# Mutating a nanobody against a NUDIX hydrolase

The target is a NUDIX hydrolase: MHPPQPLMILVAGPYRSGTGDDPALIAANVRAMNDMAVRLFRAGHLPVLGEWFALPLIEHAGSRQIGDEIFNEIFHPVARRLVARCDACLRIGGPSKGADEMVELSRSMGKQVFFSFDEVPGCA

The starting nanobody, numbered sequentially along its chain: QLQLVESGGGLVQAGGSMRLSCAASGSIFGNVDGWHRQAPGKQRELVAAILDGYTGYDDSVKGRFTISRDNTKNTVYLQMNSLKVEDTAVYYCARDNLLVPFGTYWGQGTQVTVSS

Predicted complex (target, then binder):
Amino acid sequence: MHPPQPLMILVAGPYRSGTGDDPALIAANVRAMNDMAVRLFRAGHLPVLGEWFALPLIEHAGSRQIGDEIFNEIFHPVARRLVARCDACLRIGGPSKGADEMVELSRSMGKQVFFSFDEVPGCA
Amino acid sequence: QLQLVESGGGLVQAGGSMRLSCAASGSIFGNVDGWHRQAPGKQRELVAAILDGYTGYDDSVKGRFTISRDNTKNTVYLQMNSLKVEDTAVYYCARDNLLVPFGTYWGQGTQVTVSS
Repeated sequence: MHPPQPLMILVAGPYRSGTGDDPALIAANVRAMNDMAVRLFRAGHLPVLGEWFALPLIEHAGSRQIGDEIFNEIFHPVARRLVARCDACLRIGGPSKGADEMVELSRSMGKQVFFSFDEVPGCA
Repeated sequence: QLQLVESGGGLVQAGGSMRLSCAASGSIFGNVDGWHRQAPGKQRELVAAILDGYTGYDDSVKGRFTISRDNTKNTVYLQMNSLKVEDTAVYYCARDNLLVPFGTYWGQGTQVTVSS
């Protein structure tokens, strides 16, 4: 018996796109990514969101507002370093330039890209 | 432990103003903060929400209430202007952290009473 190997999978999806900047809809986008992360974990994989790494670093570095100098120094480079370490990217949700940039970055580094949970091989 | 402590409630005449505060512990990023209210015999209803500086309001309070956040103090405010008797309720602050999604945390509530 030789199950497929676990993957480290970046979940990429919209944040503000499609929301009209409504806090409830922005929160729903984030919850959708977190919910997908749980599904990936239960399938035997290691899920990753950029925010899980970036936001604690940004806060400890002294940022007080989204988009300030410290925020901008850390947020983008963390996402790039995570893609380099992930085995794959799972793209979910509706239109998003930011999520599509993560897909393109993943492809440029030779990473697998999935567009639905059903495409992700099970390893549990 | 996440703690939410409301303050600023009390008695006010119709047409008046009042500011509620909600002091929180814990991280300042990744939070959806909101104010809810519950009048006697009614269900708790969302009044205002804030996430990363983006705000949303119930139609009954739009233009009269303003939600804001001071990240330096990890405190959320509700400025209530042009108060009406129907705004009388217990007001609760609420926080849901999108990085640690263990549900919504609620404050103890503060009474706002608007007299005619």

All structures and binding outcomes here are computed predictions, not measurements.

## 1. Methionine in place of Leu51, proline in place of Val100

Compared with the starting nanobody, the mutant with Met51 and Pro100 is predicted to bind far better. In CDR2, Leu51 rests on the target's helical Pro23, Ile26 and Ala27, whereas Met51 reaches target Tyr15 and Asn29 in a shifted pose. The binder's Gly30 backbone gains a hydrogen bond to Tyr15, while its Asp52 and Tyr54 each lose one.

Neither residue at CDR3 position 100 makes steady contact. Proline may stiffen the loop, but the credit cannot be divided. Both mutations carry forward in the incumbent, the best design so far.

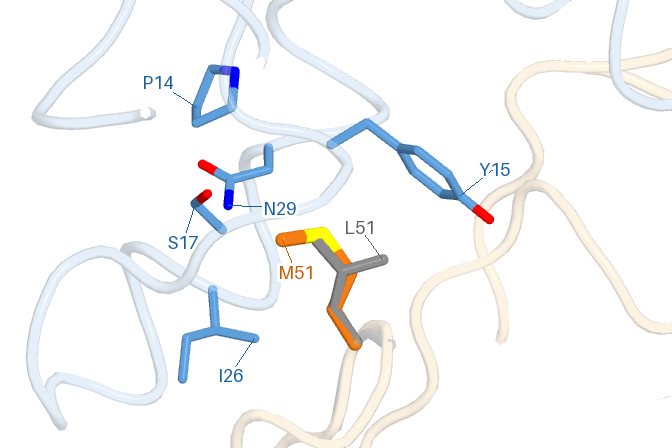
Methionine in place of Leu51 near target Tyr15, Ile26 and Asn29, with the old binder overlaid on the new pose (old side chain gray, new orange, target residues blue). Throughout, dashed lines are the polar contacts of just the one model drawn; some don't hold up in repeat predictions, and the text doesn't count them.

## 2. Phenylalanine in place of Met51, arginine in place of Tyr54

Judged against the incumbent, this mutant's predicted hold on the target is looser. Phe51 keeps target Tyr15 but loses Asn29. Tyr54 lies against the target's Arg16, Ser17 and Gly18, a loop that Arg54 only grazes. A positive charge beside Arg16 may be unwelcome, though the rigid ring at 51 could also be responsible.

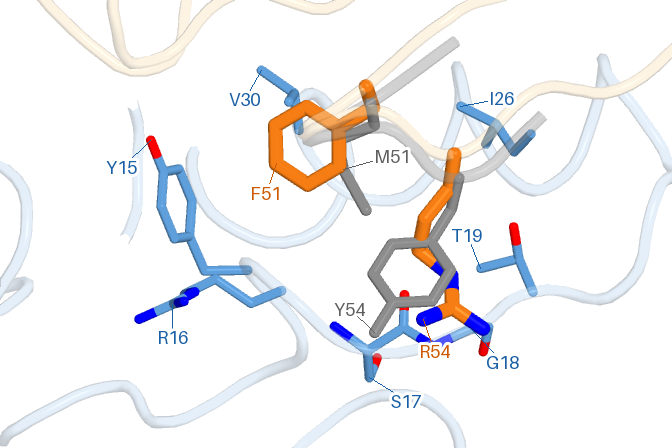
Phenylalanine in place of Met51 and arginine in place of Tyr54, near target Tyr15, Arg16 and Ser17.

## 3. Leucine in place of Gly30, tryptophan in place of Thr55

With these two mutations, the modelled interaction is severely undermined. In the incumbent, Gly30 bonds through its backbone to target Tyr15, and Thr55 skims target Gly20, Asp21 and Ile26. The mutant cannot be placed reliably, so there are no new contacts to read. Crowding by either larger side chain is only a guess.

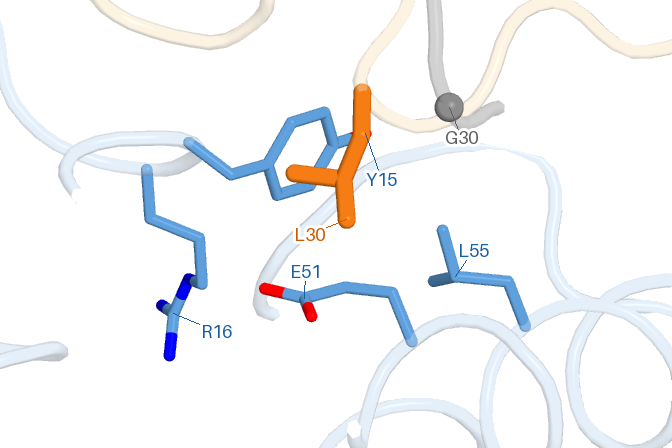
Leucine in place of Gly30, overlaid on the earlier pose near target Tyr15, Arg16, Glu51 and Leu55.

## 4. Leucine in place of Val32

For this CDR1 mutation, the predicted verdict is an improved binder. Val32 touches target Ile26, Ala27 and Val30, while the longer leucine sits on Pro23 and Ala27. The pose shifts, bringing binder Met51 onto Pro23, Ile26 and Ala27.

Better coverage of this nonpolar helix face plausibly outweighs losing the Gly30 hydrogen bond and binder Leu46's contacts with target Pro23 and Ala24. Leu32 joins the incumbent.

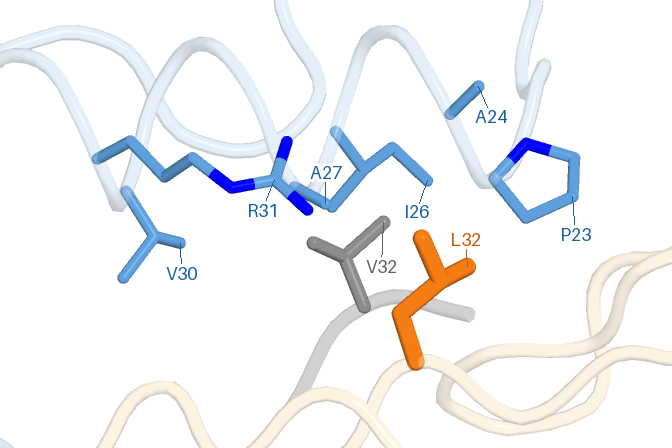
Leucine in place of Val32, near target Pro23, Ile26, Ala27 and Val30.

## 5. Threonine in place of both Ile28 and Phe102

These two threonines likely make a far poorer binder than the incumbent. Thr28 adds a hydrogen bond to target Glu59 but gives up isoleucine's contact with Arg64. In CDR3, Phe102 lies against target Asn34 and Trp52, whereas Thr102 hardly reaches Asn34. Both sites lose nonpolar bulk, which may explain the drop.

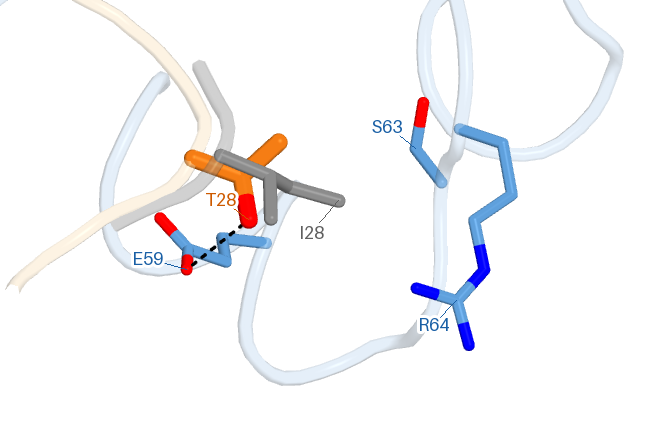
Threonine in place of Ile28, near target Glu59, Ser63 and Arg64.

## 6. Arginine in place of Ser27, glutamine in place of Phe102

For predicted binding, this pair is detrimental. Ser27 only brushes target Glu59, and Arg27 finds Pro56. Gln102 hydrogen-bonds to target Asn34 but loses phenylalanine's contact with Trp52. A polar amide may be a poor substitute beside that indole ring, although this mutant alone cannot separate the two effects.

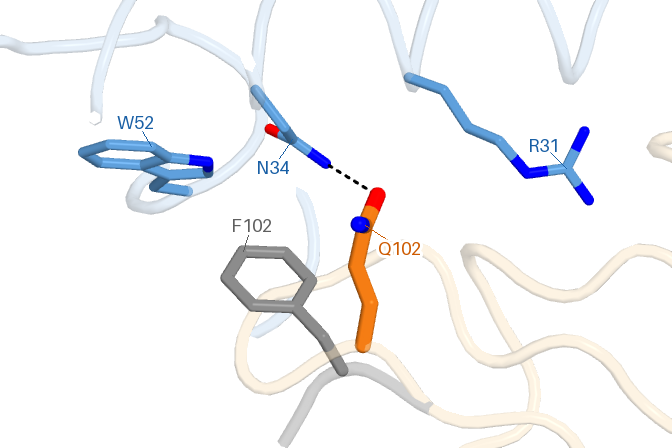
Glutamine in place of Phe102, near target Arg31, Asn34 and Trp52.

## 7. Arginine in place of Phe29, lysine in place of Tyr54

Set against the incumbent, this mutant's computed binding is far worse. Phe29 spans target Leu55, Glu59 and the loop from Ser63 to Ile66. Arg29 keeps the first two and adds a backbone hydrogen bond to Glu59, but lets go of the loop.

Lys54 forms a salt bridge with target Asp21, yet loses tyrosine's hydrogen bond to Arg16 and its contact with Ile26. The new polar interactions apparently cannot replace the broad aromatic surfaces.

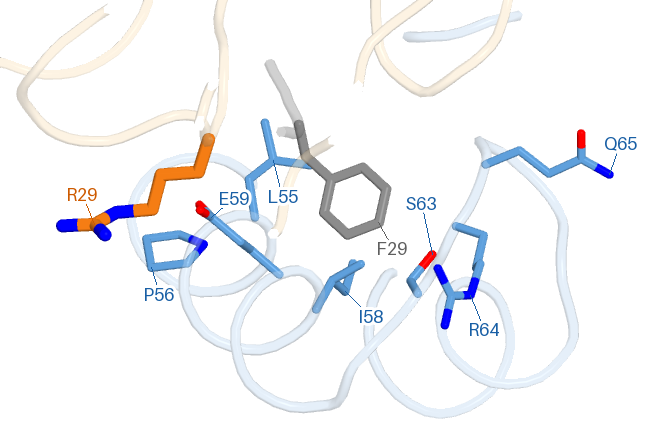
Arginine in place of Phe29, near target Leu55, Glu59, Ser63, Arg64 and Gln65.

## 8. Valine in place of Gly56

Next to the incumbent, the Val56 mutant has a looser predicted hold. Glycine scarcely meets target Pro23, while valine settles against it, so the contacts do not explain the loss. A β-branched residue might strain this part of CDR2.

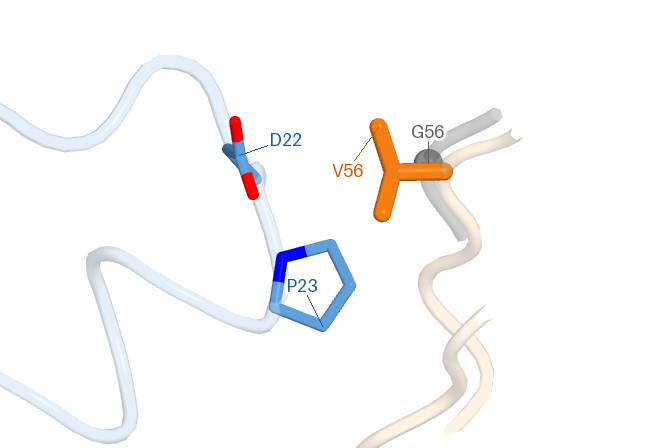
Valine in place of Gly56, near target Asp22 and Pro23.

## 9. Methionine in place of Phe102

With methionine at 102, the modelled interaction is essentially undisturbed. It touches target Asn34 and Trp52 just as phenylalanine does, which suggests that a sizeable nonpolar side chain is enough, with or without a ring. The incumbent keeps Phe102.

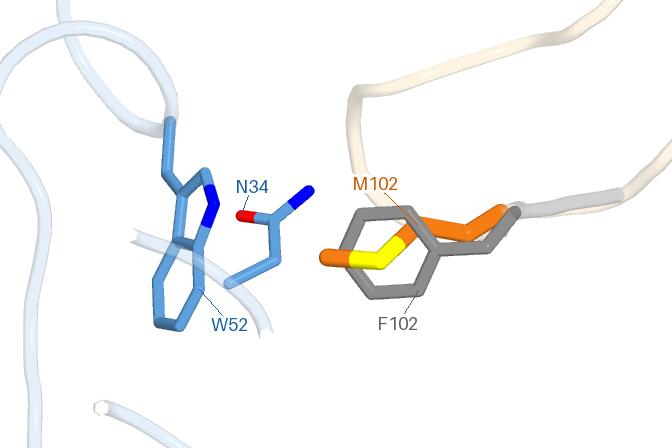
Methionine in place of Phe102, near target Asn34 and Trp52.

## 10. Arginine in place of Ser27

For Arg27 alone, the predicted verdict is an equivalent binder. Arginine lies along target Pro56 and Glu59, where serine only grazes Glu59, but the extra contact brings no clear gain and Ser27 stays. This points to Gln102 as the likelier liability in mutant 6.

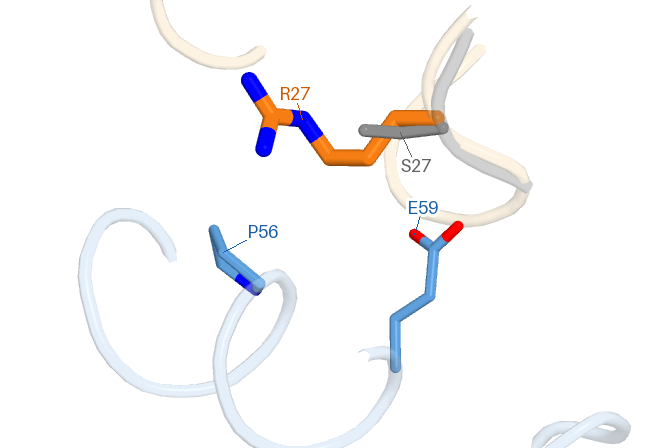
Arginine in place of Ser27, near target Pro56 and Glu59.

## 11. Tyrosine in place of Ile28, tryptophan in place of Asp52

With these two aromatics, the nanobody is expected to be a poorer binder than the incumbent. Tyr28 loses the backbone hydrogen bond to target Glu59 and the contact with Arg64. Trp52 trades aspartate's hydrogen bond to target Tyr15 for contacts with Ile58 and Gln65. Binder Phe29 also comes off target Leu55, Arg64 and Gln65, as though the added bulk displaces CDR1.

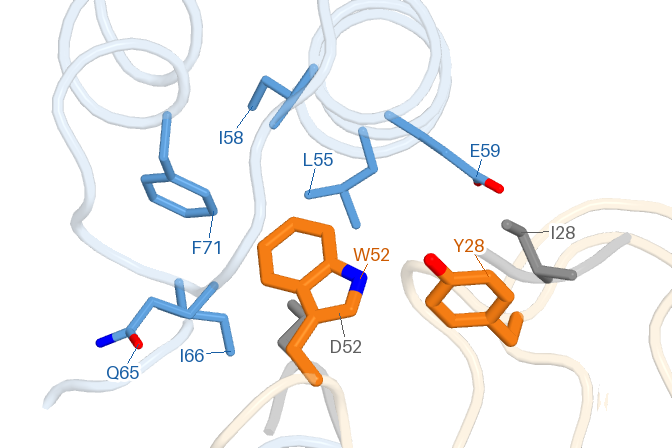
Tyrosine in place of Ile28 and tryptophan in place of Asp52 near target Ile58, Glu59, Gln65 and Ile66, with the old binder overlaid on the new pose.

## 12. Asparagine in place of Asp96, arginine in place of Phe102

For predicted binding, these CDR3 mutations are strongly detrimental. Neutral Asn96 cannot keep aspartate's salt bridge to target Arg31. Arg102 leaves target Trp52 and only skims Asn34 and Asp35, and binder Leu99 loses Trp52 too. A charge pair and a nonpolar contact patch are disrupted together, so neither mutation takes sole blame.

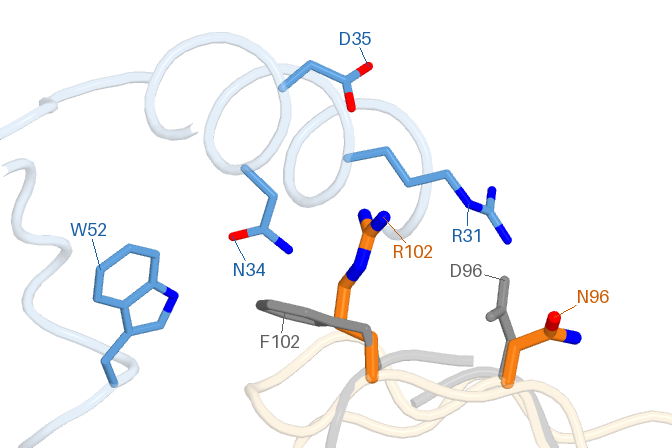
Asparagine in place of Asp96 and arginine in place of Phe102, near target Arg31, Asn34, Asp35 and Trp52.

## 13. Threonine in place of Ile28

When Thr28 alone is compared with the incumbent, its predicted binding is worse. It keeps the backbone hydrogen bond to target Glu59 and adds another, but isoleucine's packing against Glu59 and Arg64 is gone. Binder Phe29 and framework Asn71 also lose Arg64, so isoleucine may help seat that target loop. The larger drop in mutant 5 suggests that Thr102 does further harm there.

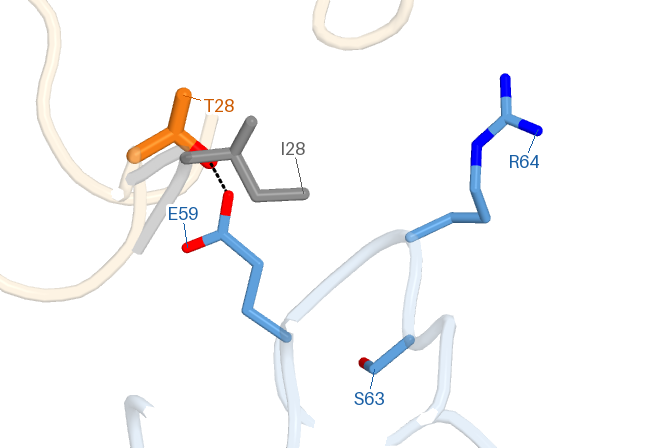
Threonine in place of Ile28, beside target Glu59, Ser63 and Arg64.

## 14. Serine in place of Gly56, glutamate in place of Asp96

Judged against the incumbent, this mutant's modelled hold is neither firmer nor looser. Ser56 makes fuller contact with target Pro23 than glycine does. Glu96 preserves the salt bridge to target Arg31, although binder Leu98 loses touch with that arginine. Either acid seems to serve, and neither mutation is adopted here.

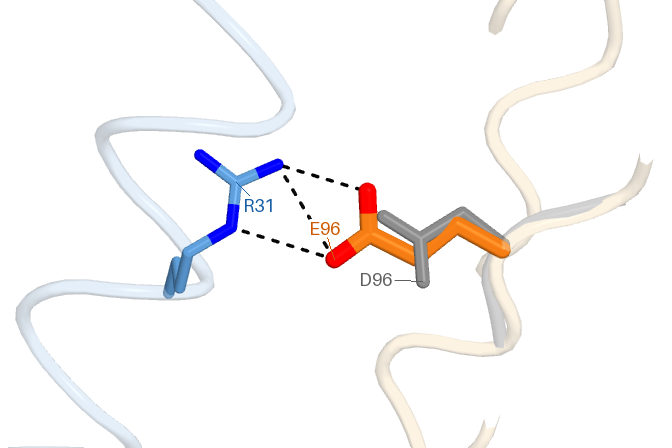
Glutamate in place of Asp96, near target Arg31.

## 15. Histidine in place of Asp52, valine in place of Thr55

With this CDR2 pair, the predicted interaction is badly undermined. His52 gives up aspartate's hydrogen bond to target Tyr15 and bonds to Ser63 and the Ile66 backbone instead. Val55, like threonine, hardly touches the target. Meanwhile binder Ile28 loses its bond to target Glu59, and binder Phe29 loses target Leu55, so the new CDR2 contacts seem to come at CDR1's expense.

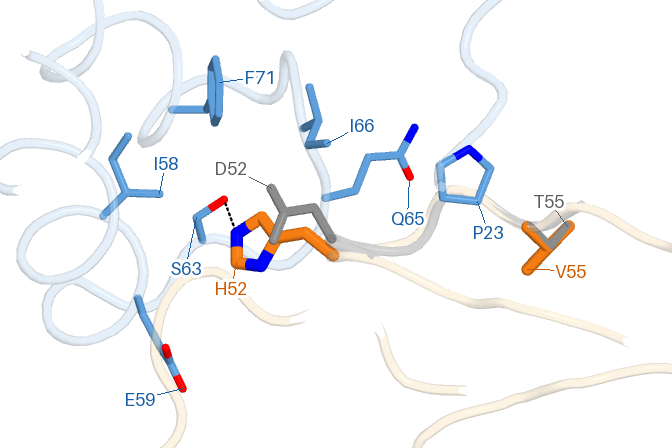
Histidine in place of Asp52 and valine in place of Thr55 near target Pro23, Ser63, Gln65 and Ile66, with the old binder overlaid on the new pose.

## 16. Leucine in place of Met51, glutamate in place of Asp96

For this pair, the computed verdict is an improved binder. Leu51, the starting residue, drops methionine's contact with target Tyr15 but keeps Pro23, Ile26 and Ala27. The longer Glu96 retains the salt bridge and also lies against target Arg31, which binder Leu98 releases.

Leucine may suit the helix now that Leu32 is present, or glutamate may fit Arg31 better, but neither is tested alone. Both enter the incumbent.

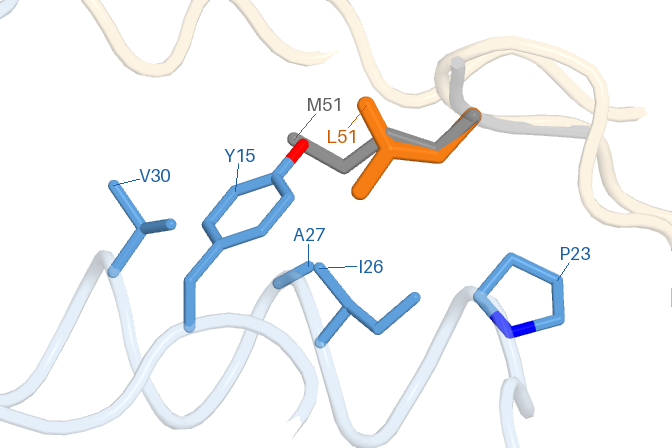
Leucine in place of Met51, near target Tyr15, Pro23, Ile26 and Ala27.

## 17. Arginine in place of Ser27, tyrosine in place of Leu99

With Arg27 and Tyr99, the binder is expected to be on par with the incumbent. Arg27 again reaches target Pro56 and Glu59. Leu99 touches target Glu51, Trp52 and Leu55, while Tyr99 keeps only Leu55. Binder Phe29 gains target Ile58, so gains and losses may cancel. Neither mutation is kept.

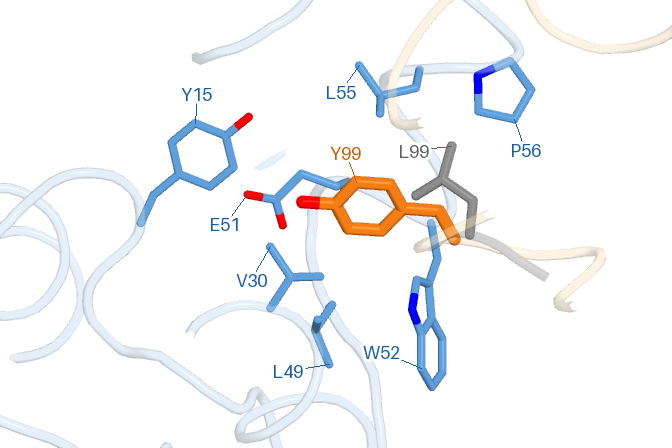
Tyrosine in place of Leu99, near target Glu51, Trp52 and Leu55.

## The best design and what the predictions favor

The best design overall is mutant 16: QLQLVESGGGLVQAGGSMRLSCAASGSIFGNLDGWHRQAPGKQRELVAAILDGYTGYDDSVKGRFTISRDNTKNTVYLQMNSLKVEDTAVYYCARENLLPPFGTYWGQGTQVTVSS

It has leucine in place of Val32, glutamate in place of Asp96 and proline in place of Val100, with Pro100 now resting on target Trp52. Its interface is modelled with confidence, and it is predicted to bind far better than the start.

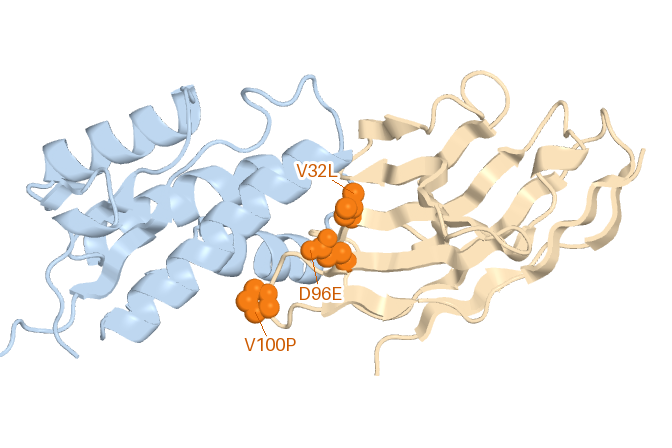
The final complex, with the target pale blue, the binder pale orange and side chains that differ from the start as orange spheres.

The predictions favor nonpolar coverage of three target patches. Binder Leu32, Leu51 and Leu98 cover the helix face from Pro23 to Val30. Binder Ile28 and Phe29 hold Glu59 and the loop from Ser63 to Ile66. Binder Leu99, Pro100 and Phe102 gather around Trp52, with methionine an acceptable alternative at 102 and tyrosine apparently tolerated at 99.

Around these patches, the favored designs keep an acid at binder position 96 for target Arg31, and binder Asp52 and Tyr54 for hydrogen bonds to target Tyr15 and Arg16, respectively.

The predictions disfavor threonine at 28 and valine at 56. On the less certain evidence of paired mutations, they also disfavor polar or charged residues at 29 and 102, positive charge at 54, and extra bulk at 30 or 52. In these models, a new hydrogen bond or salt bridge is generally a poor trade for established nonpolar packing.